Biochemist: A proline sits within a helix near the end of our target's chain. The protein is UPF0159 protein Ta1429 from Thermoplasma acidophilum, and the binder is a nanobody, numbered sequentially rather than by an antibody scheme.

Target: EKVRLIKYSNEREEMQKVLALLMYPFAEDASGIISRIKAMELSEASAILERIRDLRKNRRMKVGRPFEAVNYVFEVTTNYGAFRDLQRHRFLSIVRKPLTVSYGFDVPPIIAKMPDLSEEYAEAMKDAERVYRIIKERYGAWIAQYAVPFAYRYPVVFTTNLAEATYFIELRSTPQAHFDLRDIAIRMYNEIKSVHPSLAGIIKFV

Starting nanobody: QVQLVESGGALVQPGGSLRLSCAASGFTFSNYQMRWYRQAPGKEREWVAAISYEGGSTAYEDSVKGRFTISRDDARNTVYLQMNSLKPEDTAVYYCATEGDYVWGTYEFDSWGQGTQVTVSS

Backbone model:
């Protein structure tokens, strides 16, 4: 799967953490906030989130530091070009596997529209795969990575939080974004919606 | 032990409607979000809809938004999926699920039942 959400926590607990941090600057003591938050019904919590959502007039307005308390781990399988662009975002940590020919390759849309060029592209990829396998047999997988074209996919695991995920999704989901990153952003949004339907409401500009 | 039992799947014509039910037991239902997934032949299981704990928020996959409605009855420990304007691409086995922590490919609860088959064809 191109985008997998591989770690998240119970939404009720995540909501309570965000609300506690949102309310902390206005409170005299933390224990009173915790008691109030634990007693708060979802309808009241959602109204607070909706107000924050409404105050954001454009995608450059960030959601705020309290949303950094909601953490996710994603695995993304994508080509190296898209991975380089993904790395420009401030994720908490990134771990990747070695480059290999095992996950297949992507064909750029402009090439896919041209049958003769698409065939030449696929032949070039097969040639690179053959070279990769020869080098791997003789010199090992780490050296063989240099034979892998940028179009080949590989999995990357990264951690992020809801504040950074919101920024990434809203920036890269526009029609003007590079097609690979736009697809990743939309898939990440759907994963977050599926597990955190209330908190995902803060993600406005998709 | 968590148990989820889906029902209500049927053969329907395009444009038709169907309501799925999922009976839940083995946990405090009202404290947990409920989700619907579907799996078409030869495809991966995909998320369809989610409803928050206490029912205050819903979310839908883009292809079903406006056509499907998720709801819950906490008194009966049941989640529903109302499916309107059904299309052939909605043909799948439908599963319900509940939330828990999801860590490195492992759900906190083993909540997958056998599902219920929905077939949309003329």
């Amino acid at each position: 799967e191109k985008v997998r959400l591989i770690k998240y926590s119970n939404e009720r607990e995540e909501m309570q953490k965000v609300l506690a941090l949102l309310m902390y600057p206005f409170a005299e003591d933390a224990s009173g906030i915790i008691s109030r938050i634990k007693a708060m019904e979802l309808s009241e919590a959602s109204a607070i989130l909706e107000r924050i959502r409404d105050l954001r007039k454009n995608r450059r307005m960030k959601v705020g530091r309290p949303f950094e308390a909601v953490n996710y781990v994603f695995e993304v399988t994508t080509n190296y070009g898209a991975f380089r662009d993904l790395q420009r975002h401030r994720f908490l940590s990134i771990v990747r596997k070695p480059l290999t020919v095992s996950y297949g390759f992507d064909v750029p849309p402009i090439i896919a529209k041209m049958p003769d060029l698409s065939e030449e592209y696929a032949e070039a990829m097969k040639d690179a795969e053959r070279v990769y396998r020869i080098i791997k047999e003789r010199y090992g997988a780490w050296i063989a990575q240099y034979a892998v074209p940028f179009a080949y996919r590989y999995p990357v695991v990264f951690t992020t939080n809801l504040a950074e995920a919101t920024y990434f999704i809203e920036l890269r989901s526009t029609p003007q974004a590079h097609f690979d990153l736009r697809d990743i952003a939309i898939r990440m949004y759907n994963e977050i919606k599926s597990v955190h339907p209330s908190l995902a409401g803060i993600i406005k500009f998709v | 032990q968590v148990q989820l039992v889906e029902s209500g799947g049927a053969l329907v014509q395009p444009g038709g409607s169907l309501r799925l039910s999922c009976a839940a037991s083995g946990f405090t239902f009202s404290n947990y979000q409920m989700r619907w997934y579907r799996q078409a032949p030869g495809k991966e299981r995909e998320w369809v809809a989610a409803i928050s704990y206490e029912g205050g928020s819903t979310a839908y996959e883009d292809s079903v938004k406006g056509r499907f409605t998720i709801s819950r009855d906490d008194a009966r420990n049941t989640v529903y999926l109302q499916m309107n304007s059904l299309k052939p691409e909605d043909t799948a086995v439908y599963y319900c699920a509940t939330e828990g922590d999801y860590v490195w490919g492992t759900y906190e609860f083993d909540s997958w039942g056998q599902g219920t088959q929905v077939t949309v064809s003329s």

Structural biologist: The structures and binding effects are all model predictions, so experiments might show something different.

Biochemist: Would T106S, in CDR3, be worth keeping for binding?

Structural biologist: The starting design has no reliable pose, so Thr106 has no assignable partners. Not especially; predicted binding barely changes. Removing the methyl group leaves the pose unresolved, and the start remains the running best.

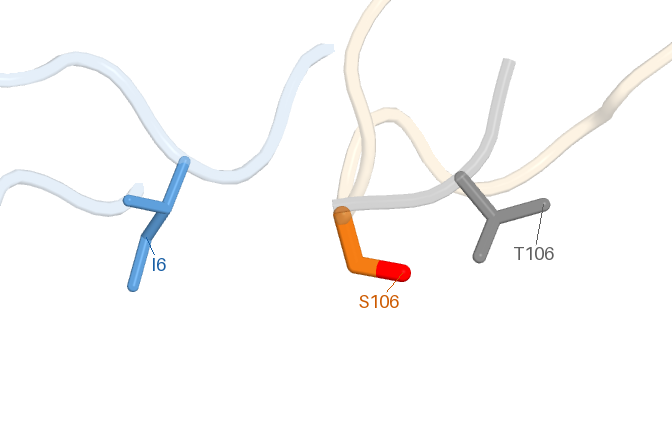
T106S near target Ile6, with the old binder laid onto the new pose, the old side chain gray, the new orange and the target blue. In every panel, a dashed line is a polar contact in that particular model; the description keeps to bonds found in a majority of the models.

Biochemist: Where does the variant with Q33A in CDR1 and A50G and A59Y in CDR2 land relative to the running best?

Structural biologist: The old contacts are again unknown. It is predicted to land below. It too lacks a dependable pose, so I can't blame any one substitution.

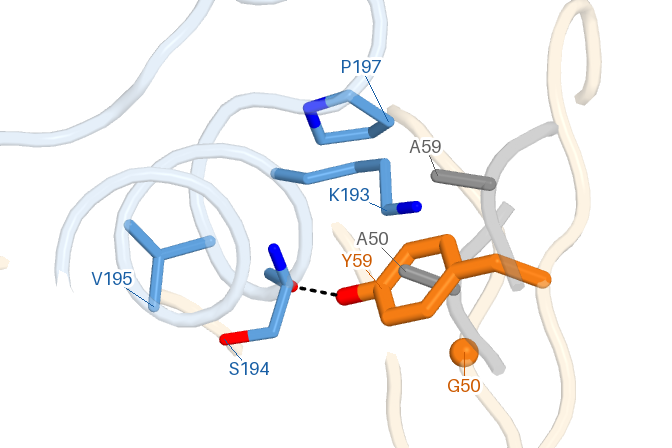
A59Y and A50G with target Lys193, Ser194, Val195 and Pro197.

Biochemist: With N31D and Q33K in CDR1, plus T106S, is binding tightened or loosened?

Structural biologist: Loosened, by the look of the prediction. Neither design settles on the target, so contacts offer no explanation.

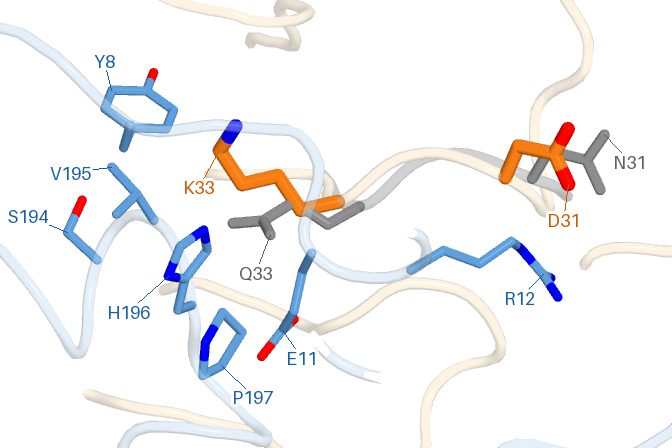
Q33K and N31D with target Glu11, Arg12, Val195 and Pro197.

Biochemist: Does pairing N31D with T98K, in CDR3, raise binding?

Structural biologist: It doesn't; computed binding is flat. The placement stays uncertain, and we keep the starting design.

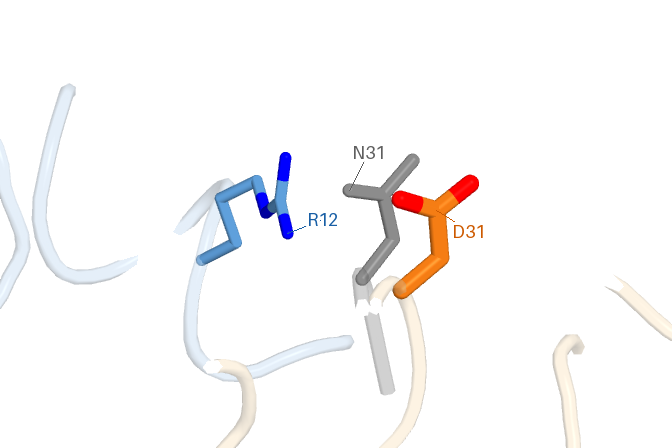
N31D beside target Arg12.

Biochemist: Is binding preserved with W104Y and T106S?

Structural biologist: Neither old CDR3 residue has defined contacts. Predicted binding is preserved and greatly improved, making this the running best. A credible pose emerges, with binder Tyr104 against target Ile6 and Val73, and binder Ser106 grazing that isoleucine. Since T106S alone does little, W104Y appears decisive. Perhaps the smaller ring fits this hydrophobic patch more easily.

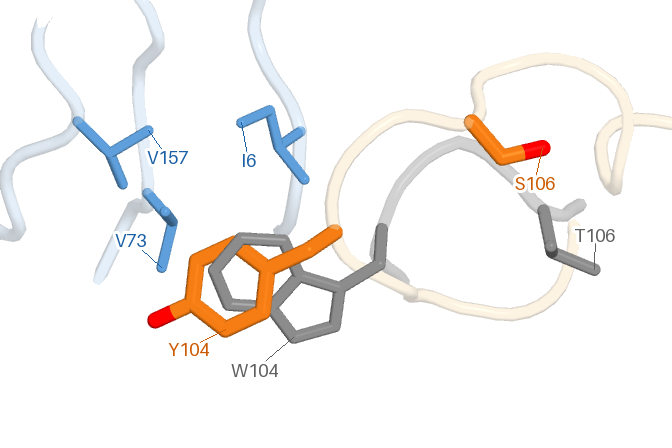
W104Y and T106S with target Ile6, Val73 and Val157.

Biochemist: Would Y53H be worth adopting on top of those?

Structural biologist: Tyr53, in CDR2, rests against target Glu11, Arg12 and Leu42. No, predicted binding declines sharply. The pose becomes uncertain again. Histidine is smaller and more polar, and probably covers the leucine and the charged residues' carbon stems less well.

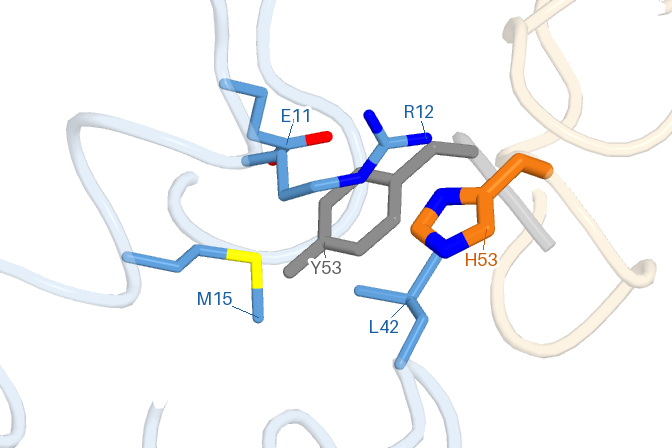
Y53H with target Glu11, Arg12, Met15 and Leu42.

Biochemist: Where do N31D and T98K land against the present running best?

Structural biologist: Binder Asn31 touches target Arg12, while binder Thr98 has no steady partner. The variant is predicted to be on par, so it isn't kept. Neither new residue engages the target, but the pose shifts. Binder Gln33 gains target Pro197, and binder Arg35 gains target Val195 and a hydrogen bond to the Ser194 backbone. Meanwhile, binder Tyr53 loses target Glu11, and binder Glu54 loses target Leu42. The gains and losses plausibly cancel.

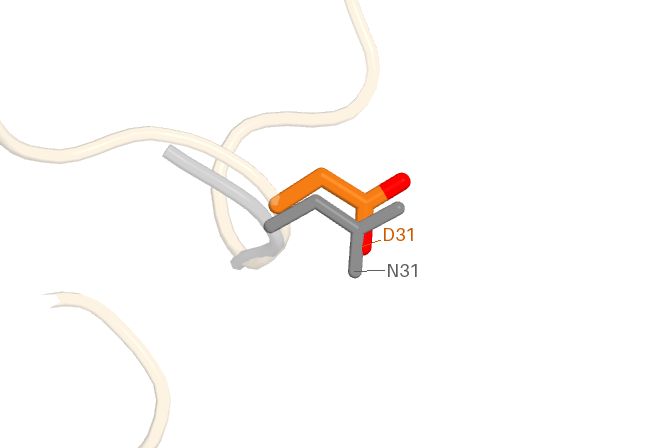
N31D, with the old binder laid onto the new pose.

Biochemist: With N31D, Q33K and T98K together, is binding tightened or loosened?

Structural biologist: Binder Gln33 lies against target Val195, and the other two start as before. Tightened, according to the model, and all three carry forward. Binder Lys33 forms a salt bridge with target Glu11, leans on Pro197 and hydrogen-bonds to the Val195 backbone. As the pose shifts, binder Tyr102 and Tyr107 pick up target Asn10 and Tyr8, though binder Tyr53 leaves target Glu11 and Arg12.

The other two substitutions are neutral as a pair, so Q33K earns the credit, probably by pairing opposite charges. It also appears in a losing variant of the starting design, so its benefit seems to depend on the surrounding sequence.

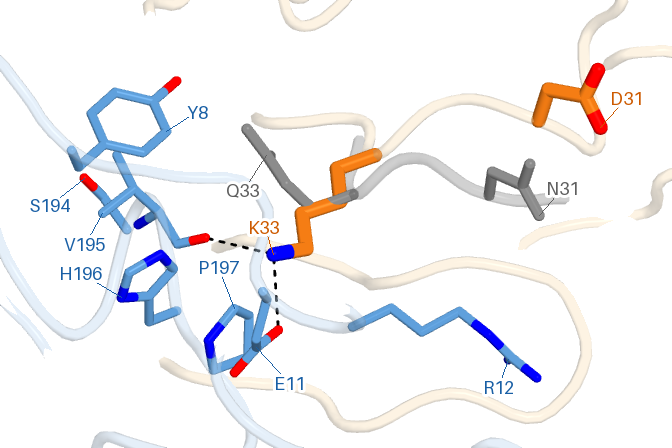
Q33K and N31D with target Tyr8, Glu11, Arg12, Val195 and Pro197.

Biochemist: Does combining K33R, E54W and Y104K raise binding?

Structural biologist: Binder Lys33 holds that salt bridge, while Glu54 and Tyr104 now have no stable contacts. It doesn't; it lowers predicted binding greatly. No trustworthy pose remains. Arginine's broad tip might fit poorly where lysine sits, or tryptophan might crowd CDR2, but the effects can't be separated.

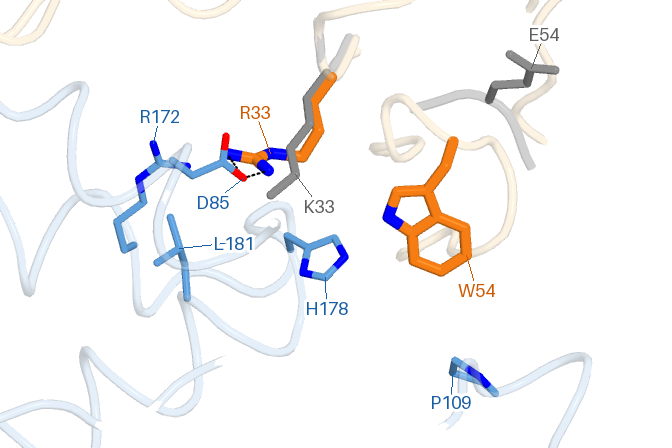
K33R and E54W with target Asp85, Pro109, Arg172 and His178, the old binder laid onto the new pose.

Biochemist: Is binding preserved with K33R, S57Y and Y104K?

Structural biologist: Ser57, in CDR2, nestles against target Pro197 and Ser198, hydrogen-bonding to the latter. No, modelled binding is much reduced. The pose is again unresolved. Tyrosine may be too large there, although the substitutions shared with the previous variant remain suspects.

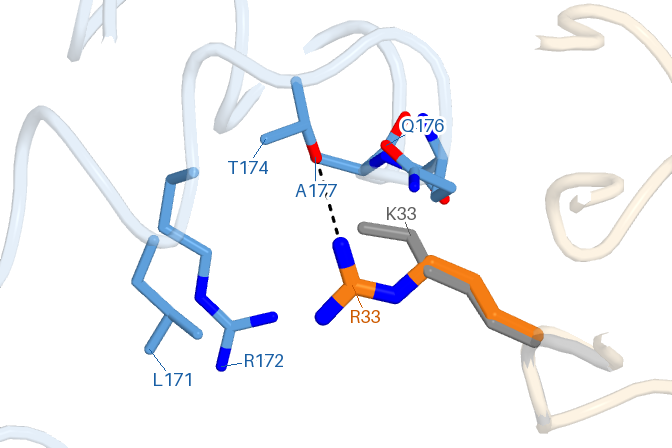
K33R with target Leu171, Arg172, Thr174 and Gln176, the old binder laid onto the new pose.

Biochemist: Would D31E, A50T, S52N, V103I and Y104K be worth keeping?

Structural biologist: In CDR2, Ala50 touches target Ser194, and Ser52 hydrogen-bonds to target Glu11. The other three have no lasting contacts. Yes, predicted binding improves, and all five enter the running best.

Binder Thr50 hydrogen-bonds to the target's Ser194 backbone and reaches Pro197. Binder Asn52 keeps the bond to target Glu11, adds one to Ser198 and touches Leu42. Binder Glu54 gains hydrogen bonds to the target backbone at Leu42 and Ser43, while binder Glu99 loses target Tyr8.

The slightly larger polar residues in CDR2 are the likeliest cause, since the other new residues make no steady contact, but nothing isolates them. Y104K is tolerated here, which shifts suspicion for the two preceding losses toward K33R or the bulky aromatics.

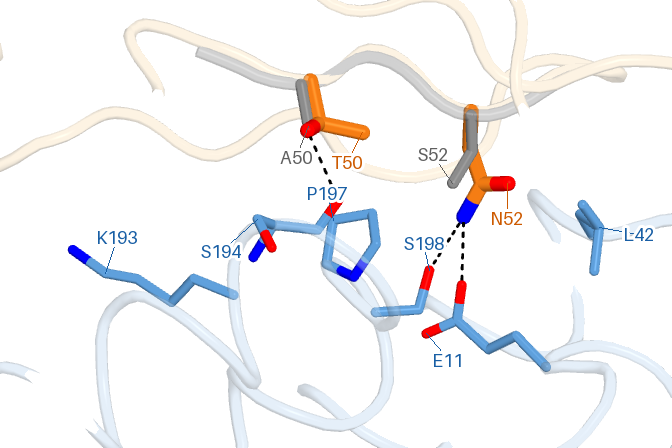
S52N and A50T with target Glu11, Leu42, Ser194, Pro197 and Ser198.

Biochemist: Where does the variant with I103V and S106D land?

Structural biologist: Neither CDR3 residue holds the target beforehand. It is computed to be on par, so the running best stands. Binder Asp106 makes a salt bridge with target Lys7, but that may only repay the cost of stripping water from the charges.

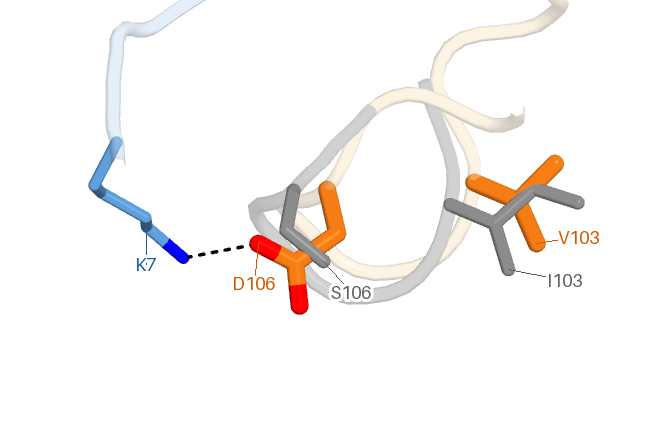
S106D and I103V with target Lys7.

Biochemist: With S30D alongside I103V and S106D, is binding tightened or loosened?

Structural biologist: Ser30, in CDR1, also lacks a steady partner. Greatly loosened, by the look of the prediction, and no reliable pose survives. Comparison with the previous variant implicates S30D, at least in this combination. Contacts don't explain it, though another negative charge beside binder Glu31 might disturb the loop.

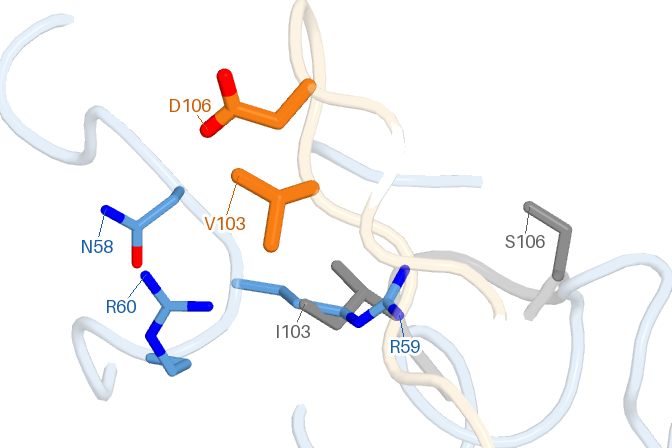
I103V and S106D with target Asn58, Arg59 and Arg60, the old binder laid onto the new pose.

Biochemist: Do E54H and S57T raise binding?

Structural biologist: Binder Glu54 has those backbone bonds and a salt bridge with target Arg12, though it lies near the like-charged target Glu41. Binder Ser57 sits against target Pro197 and Ser198. They don't; they lower predicted binding sharply.

Binder His54 touches target Leu42 and Ser43 but loses the salt bridge and hydrogen bonds. Binder Thr57 keeps its neighbours and adds a hydrogen bond to target Ser46, but its backbone bond to Ser198 is gone. Losing the glutamate seems the likelier cause, though either substitution could contribute.

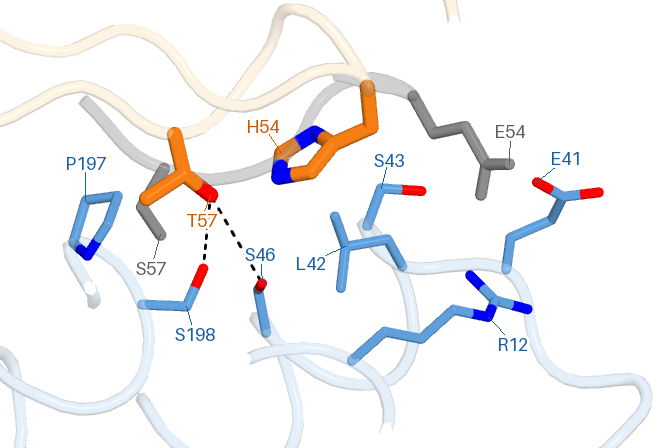
E54H and S57T with target Arg12, Glu41, Leu42, Ser43, Ser46 and Ser198.

Biochemist: Which design is best overall?

Structural biologist: The one carrying N31E, Q33K, A50T, S52N, T98K, V103I, W104K and T106S. It is predicted to bind far better than the start, with a confidently modelled interface.

Its sequence: QVQLVESGGALVQPGGSLRLSCAASGFTFSEYKMRWYRQAPGKEREWVATINYEGGSTAYEDSVKGRFTISRDDARNTVYLQMNSLKPEDTAVYYCAKEGDYIKGSYEFDSWGQGTQVTVSS

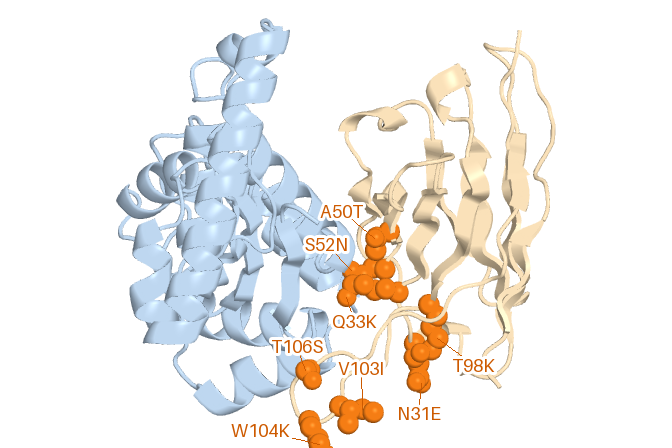
The final complex, with the target pale blue, the binder pale orange and side chains that differ from the start as orange spheres.

Biochemist: So what does this target want from a binder?

Structural biologist: The predictions favor matched charges and compact hydrogen-bonding groups. Binder Lys33 and Glu54 pair with target Glu11 and Arg12. Binder Thr50, Asn52 and Ser57 gather around that helical proline, target Pro197, bonding to nearby Ser194 or Ser198. Aromatics flank them: binder Tyr53 on target Leu42, and binder Tyr102 and Tyr107 along target Tyr8 to Asn10. Framework Trp47 and Asp62 engage target Lys193, though no variant tests them.

The predictions disfavor histidine at binder position 53 and, in the combination tried, aspartate at 30. Less certainly, they argue against arginine at 33, replacing Glu54 and enlarging Ser57. They also favor judging a salt bridge in context: the one to target Glu11 accompanies a gain, while the one to target Lys7 brings no clear benefit.